An aspartate beside a hydrophobic patch marked the site on the target, L-rhamnose 1-epimerase, where it paired with both an arginine and a lysine of a 69-residue helical minibinder. All structures were computed, as was every verdict on whether a change strengthened, weakened or preserved binding; nothing was measured.

Target sequence: MQRVCFVLQLRPERMDEYLTAHEQVWPEMLEALSEAGWHNYSLFVRESDGLVVGYLETDDFASAQKRMAETDVNARWQANMAEFFVSDGSNPDQLMTPLFEYFHLA

Starting binder: MSELDRMTDEFVERIRRRFGPEMAEIARGQLERVRRKVPDLTPEKLQPVQMFVKMMARMEMMAKRRASQ

That aspartate was target D93, and its partners were binder R18 and K54. The binder's third helix laid M55 and M59 across the patch, which included target V4, F6, F61, M96 and P98, while its second helix ran along target A69 to A75. Each variant was compared with the parent, the best design up to that point. Swaps always refer to binder residues.

The first variant, P48→G, replaced a third-helix proline that rested on target A82. With this swap applied, predicted binding went up sharply, and the variant became the parent. G48 hardly reached A82, but binder V49 now met target Q78 and A79, and binder F52 traded target L8 for M81. Binder Q47 lost its hold on target S87. Removing the rigid ring probably let the helix settle differently against the target.

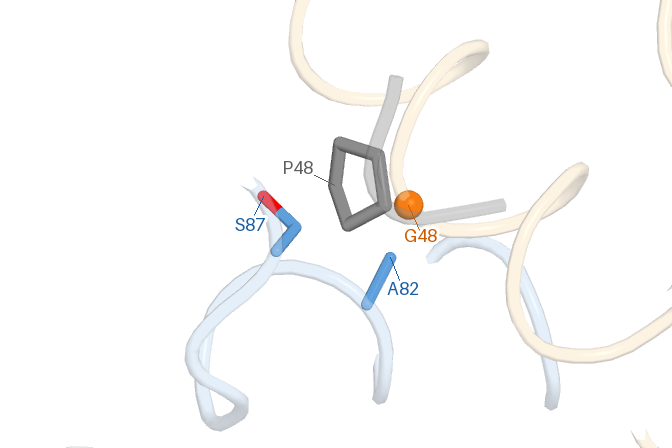
P48→G near target A82 and S87, with the old side chain in gray, the new one in orange and target residues in blue. The close-ups each come from a single predicted structure, whose polar contacts are dashed; the description keeps to bonds found in a majority of the models.

K45→M/M62→E altered the third helix where K45 touched target A79 and M62 lay on target P98 and L99. So edited, the binder was predicted to bind less strongly. M45 still touched A79, whereas E62 left both its partners and only grazed target F100. A carboxylate probably suited this nonpolar stretch poorly, though the swaps were not separated.

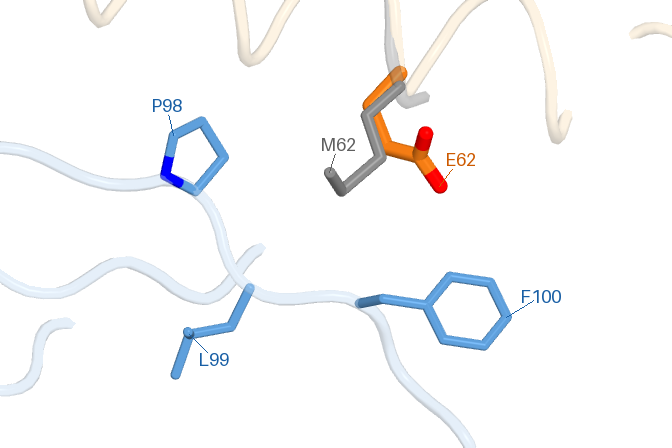
M62→E with target P98, L99 and F100.

R18→K/M59→R changed a first-helix partner of target D93 and the methionine seated among target V4, F6, F61 and P98. The result was a steep decline in predicted binding. No reliable pose emerged, so new contacts could not be read. Placing a charge in the hydrophobic patch was a likelier cause than the conservative swap at 18.

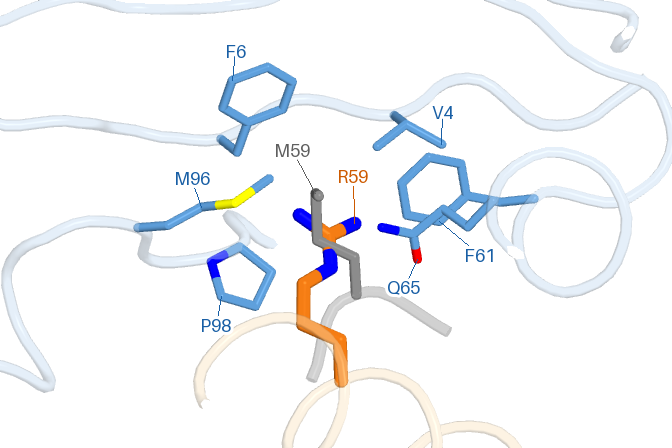
M59→R with target V4, F6, F61, Q65, M96 and P98.

R33→Q/R66→E replaced two arginines. On the second helix, R33 hydrogen-bonded to the backbone of target E70, formed a salt bridge with D72 and lay against E70, T71 and A75; on the third, R66 paired with target E101, close to R3. In the models, these swaps appeared to compromise binding severely. Q33 kept hydrogen bonds to E70 and D72, but E66 made almost no contact. Both salt bridges were gone, suggesting that these acidic parts of the target preferred positive partners.

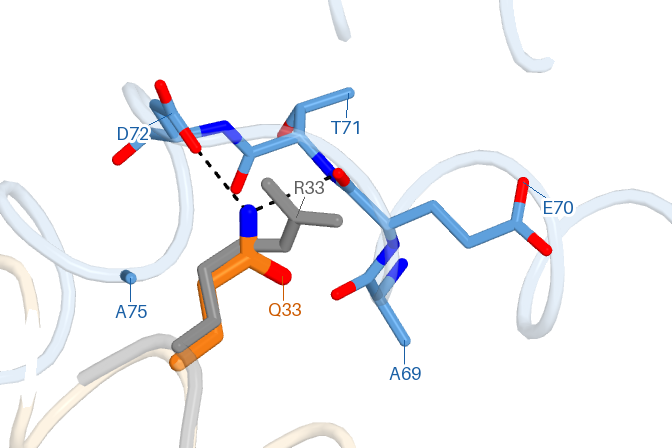
R33→Q with target A69, E70, T71, D72 and A75.

R33→Y/M59→W put aromatic rings in place of the arginine at target D72 and the methionine over target V4 and F6. Introducing them greatly lowered predicted affinity, and the binder could not be placed with confidence. Tryptophan may have been too bulky for a space that a flexible methionine fitted, and tyrosine could not replace the arginine's charge.

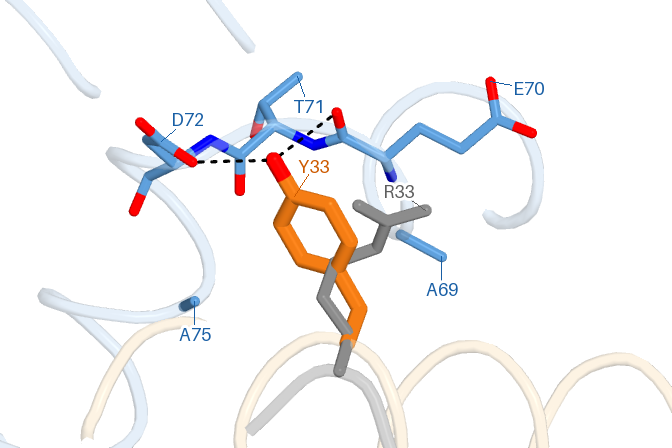
R33→Y with target A69, E70, T71, D72 and A75.

In K45→I/A67→L, the original lysine touched target A79, and the alanine near the binder's C terminus only brushed target Q2. With these swaps, predicted binding stayed about flat, and the parent was retained. I45 reached target A82 and E83 as well as A79, while L67 remained marginal. Extra contact at the rim apparently brought little.

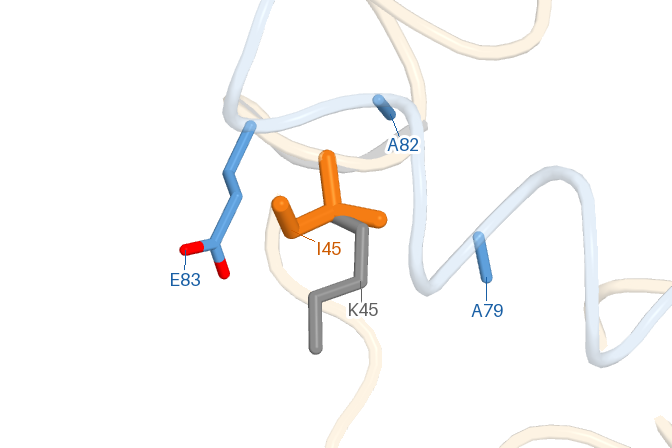
K45→I with target A79, A82 and E83.

R33→F/R58→S removed the arginine at target D72 along with a third-helix arginine that bridged to target D93, hydrogen-bonded to the backbones of D93 and M96, and lay on P98. This binder was expected to bind less strongly. F33 covered target E70, T71, D72 and A75 without polar bonds, and S58 retained only P98. Lost polar pairing at either position could have been responsible.

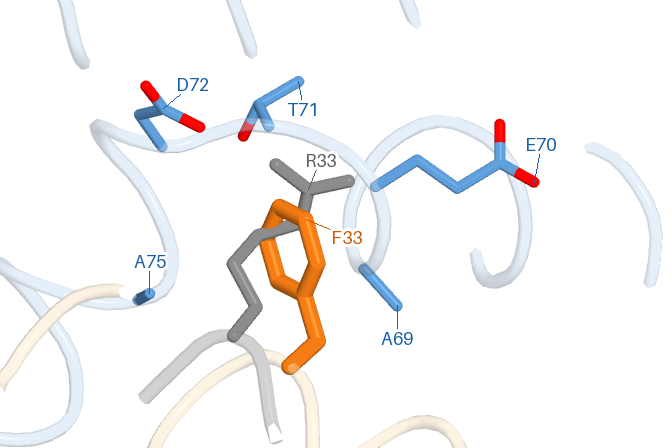
R33→F with target A69, E70, T71, D72 and A75.

R33→G/E60→N removed the side chain facing target E70 to A75 and changed a third-helix glutamate lying on target F61 and A62. What followed was a large drop in predicted binding, with no dependable pose. Glycine gave up all the arginine's side-chain contacts and may have loosened the second helix; the share due to N60 was unknown.

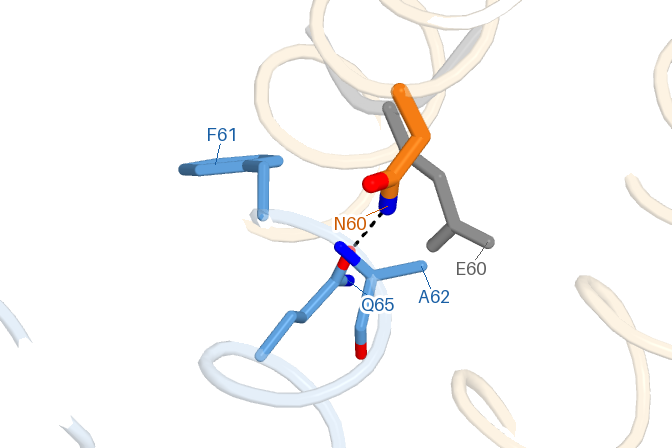
E60→N with target F61, A62 and Q65.

M56→Y/R58→V changed a third-helix methionine on target Q65 and the arginine at target D93 and M96. Computationally, the pair appeared to compromise binding badly. Y56 added a contact with target W38 and V58 kept only P98, while binder M55 and M62 lost target L8 and L99, respectively. The larger ring may have displaced the helix, or the β-branched valine may have suited it poorly.

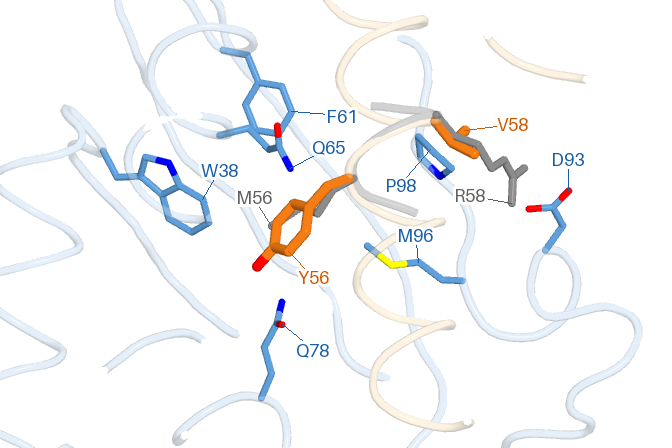
M56→Y/R58→V with target W38, F61, Q65, Q78, D93, M96 and P98.

Q47→R/K54→F replaced a glutamine that scarcely reached target S87 and the third-helix lysine paired with target D93. Introducing the pair lowered predicted affinity substantially. R47 stayed peripheral, and F54 lay against target P92 and D93 with no charge to offer. Farther away, binder R33 lost its bonds to target E70 and D72, so the disturbance seemed to extend across the interface.

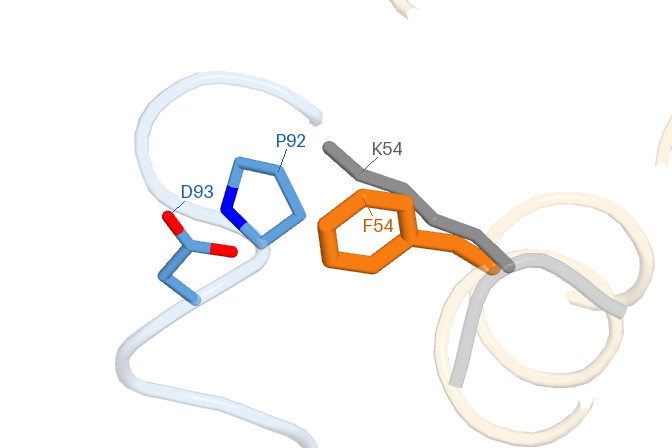
K54→F with target P92 and D93.

Q47→L/G48→L changed neighbors that made only glancing contact with target S87 and A82, respectively. When these swaps were applied, predicted binding went down. L47 remained marginal and L48 met target A82, F85 and S87, but the contacts of binder V49 with target A79 and binder F52 with target M81 disappeared, as did binder R18's salt bridge. The V49 and F52 contacts had arrived with glycine, suggesting that bulk at 48 obstructed the favored seating.

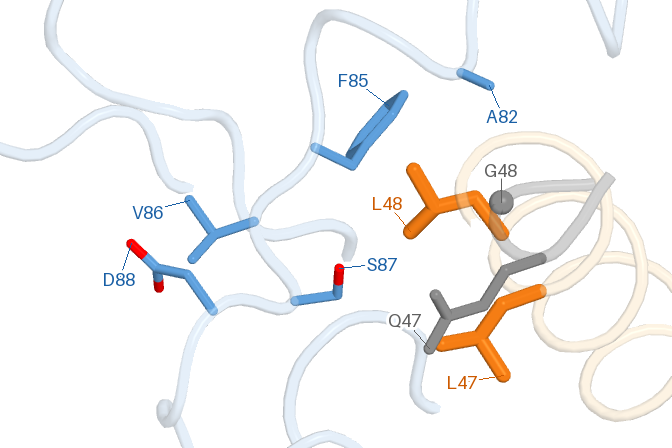
Q47→L/G48→L with target A82, F85, V86, S87 and D88.

R58→S/M62→K replaced the arginine at target D93 and M96 and the methionine on target P98 and L99. The edited binder was predicted to hold the target less strongly. Each new residue touched only P98, and binder R66 no longer lay against target E101. Either charge at 62 had now accompanied a loss of the L99 contact, consistent with a nonpolar preference, although neither was tested alone.

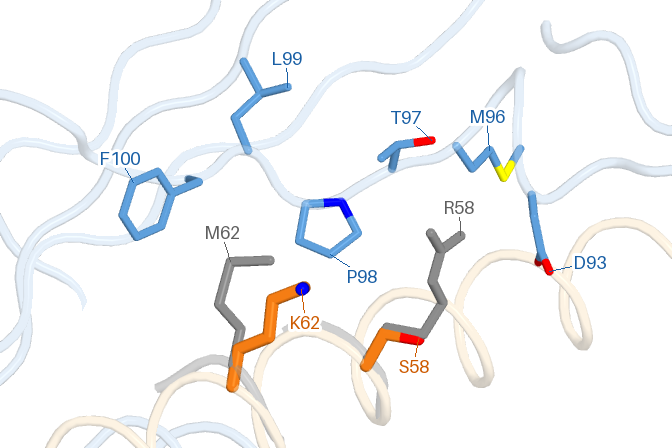
R58→S/M62→K with target D93, M96, T97, P98, L99 and F100.

M51→I/M59→W changed two third-helix methionines, one on target S87, P92 and M96, the other on target V4, F6, F61 and P98. The outcome was a marked decline in predicted binding, without a trustworthy pose. Tryptophan at 59 had now given this result with different companion swaps, strengthening the inference that it did not fit. The effect of I51 remained unresolved.

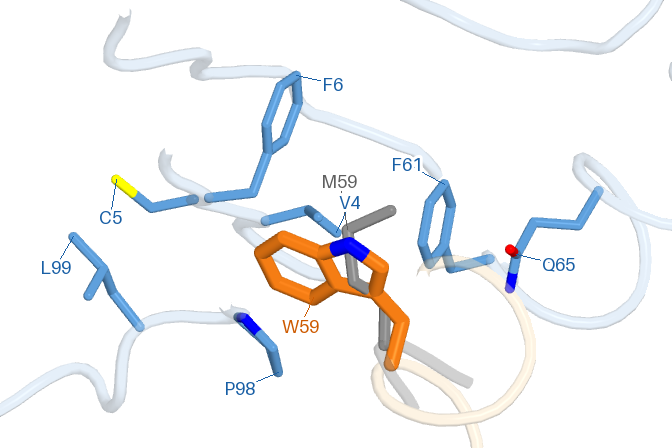
M59→W with target V4, C5, F6, F61, Q65, P98 and L99.

R58→A/A63→S truncated the arginine bonded to target D93 and M96 and added a hydroxyl to an alanine that skimmed target Q2 and F61. In the calculations, this pair appeared roughly neutral, and the parent stood. A58 kept only target P98, and S63 stayed marginal. The polar bonds of R58 therefore seemed dispensable, which pointed toward the companion swaps in the earlier losses involving this position.

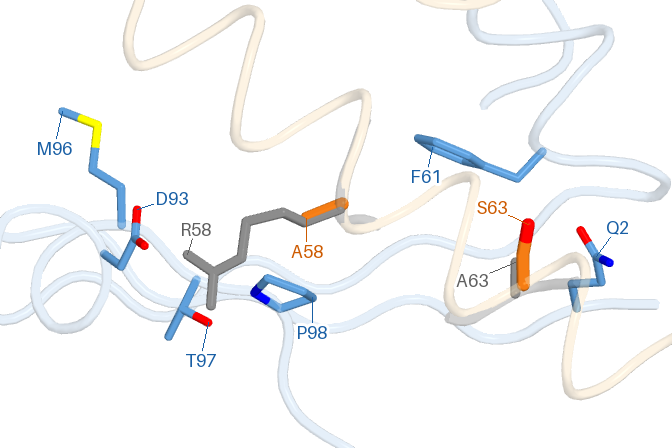
R58→A/A63→S with target Q2, F61, D93, M96, T97 and P98.

K37→V/R58→K changed a second-helix lysine that formed a salt bridge with target D72, together with the arginine at target D93 and M96. Introducing these swaps raised predicted affinity, and both were carried into a new parent. V37 lay against target D72 and R76, K58 preserved the arginine's polar bonds and touched target T97 and P98, and binder M56 reached target F61. Valine may have helped by replacing a positive charge near R76 with a compact nonpolar surface, but neither swap was made alone.

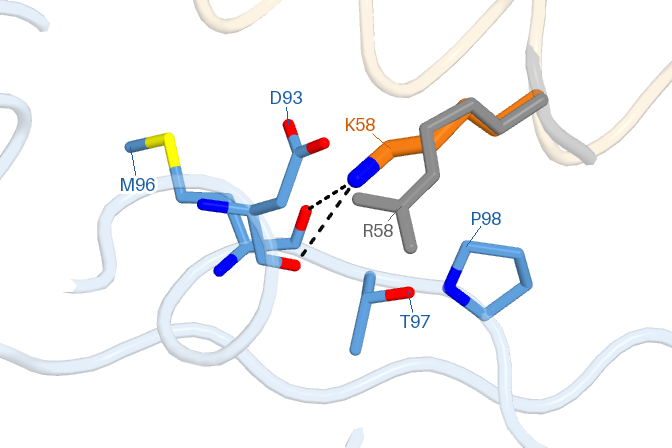
R58→K with target D93, M96, T97 and P98.

Q47→R was made alone, at a glutamine that in this parent hydrogen-bonded to target S87. With the swap applied, predicted binding stayed about level, and it was not kept. R47 made little contact with S87, so the hydrogen bond apparently mattered little. This also implicated K54→F in the large loss seen earlier with Q47→R/K54→F, albeit in a different parent.

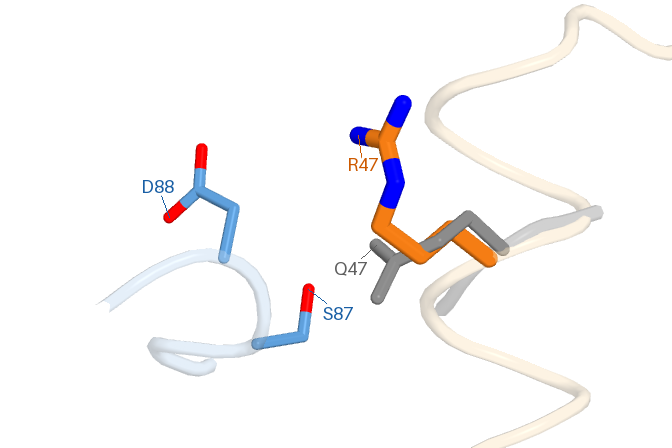
Q47→R with target S87 and D88.

R18→F/F52→E replaced a salt-bridge partner of target D93 and a third-helix phenylalanine nestled among target Q78, M81, A82, F85 and M96. The resulting binder was predicted to bind more weakly. F18 made no stable contact, E52 retained only Q78 and M96, and binder R66 lost its salt bridge to target E101. Both the missing charge at 18 and a carboxylate in largely nonpolar surroundings were plausible causes.

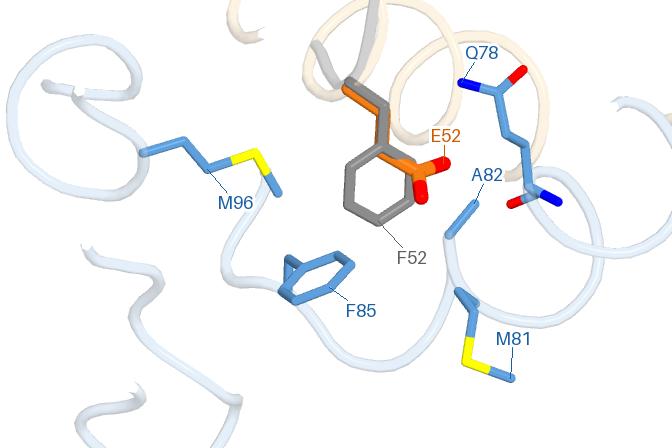
F52→E with target Q78, M81, A82, F85 and M96.

K58→A removed the lysine's salt bridge to target D93 and its hydrogen bonds to the D93 and M96 backbones. It brought no real shift in predicted binding, so the parent kept its lysine. A58 touched only target P98. With binder R18 and K54 available to D93, another positive partner was probably redundant, which hinted that V37 had supplied the earlier gain.

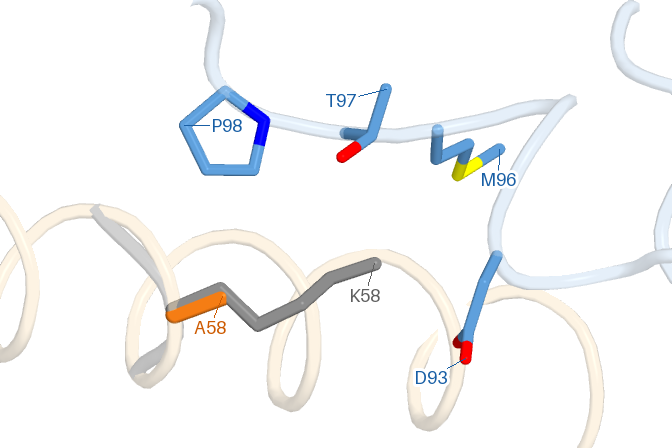
K58→A with target D93, M96, T97 and P98.

F52→Q/E60→S changed the phenylalanine among target Q78, M81, A82, F85 and M96 and the glutamate on target F61 and A62. In the models, the pair appeared to boost binding, and it was adopted. Q52 hydrogen-bonded to the backbone of Q78 while staying against Q78, F85 and M96, and S60 kept the glutamate's partners. Binder Q30 moved its hydrogen bond from target Q65 to Q78, and binder I26 and K64 met target K66 and A62, respectively. Unlike glutamate, a neutral amide can donate a hydrogen bond to a backbone carbonyl, which may explain its fit at 52, though S60 could equally have contributed.

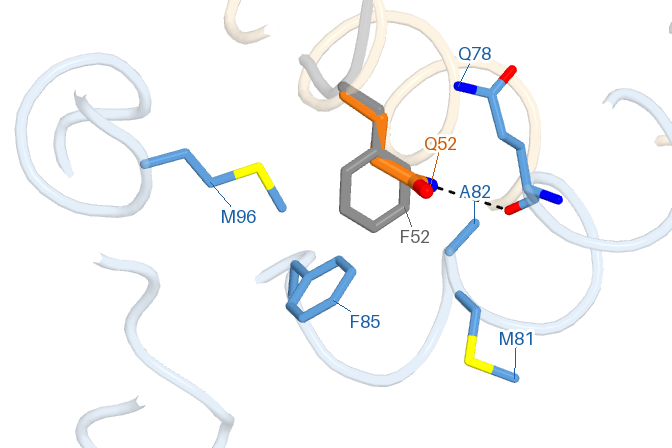
F52→Q with target Q78, M81, A82, F85 and M96.

The best design overall carried K37→V/P48→G/F52→Q/R58→K/E60→S. It was predicted to bind far better than the starting binder, with a confidently modelled interface.

Final binder: MSELDRMTDEFVERIRRRFGPEMAEIARGQLERVRRVVPDLTPEKLQGVQMQVKMMAKMSMMAKRRASQ

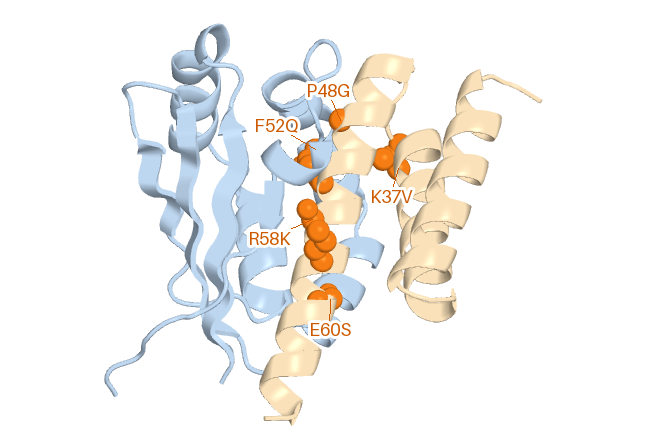
The whole final complex, with the target in pale blue, the binder in pale orange and side chains that differ from the start as orange spheres.

Taken together, the predictions favored flexible, nonpolar side chains over the target's hydrophobic patch: binder M59 on target V4, F6, F61 and P98, flanked by binder M55, M56 and M62. Around that core they favored positive partners for the target's acids, chiefly R33 for D72 and K54 for D93, with weaker evidence for R18 at D93 and R66 at E101. Glycine at binder position 48 gave the only gain traced to a single swap. Valine at 37, glutamine at 52 and serine at 60 were favored as members of pairs, while positions 45, 47, 58, 63 and 67 tolerated at least some change.

The predictions argued against charge at binder positions 59 and 62, large rings at 54, 56 and 59, proline or leucine at 48, glutamate at 52 or 66, and loss of the arginine at 33. Most of these cautions rested on paired swaps and so remained inferences.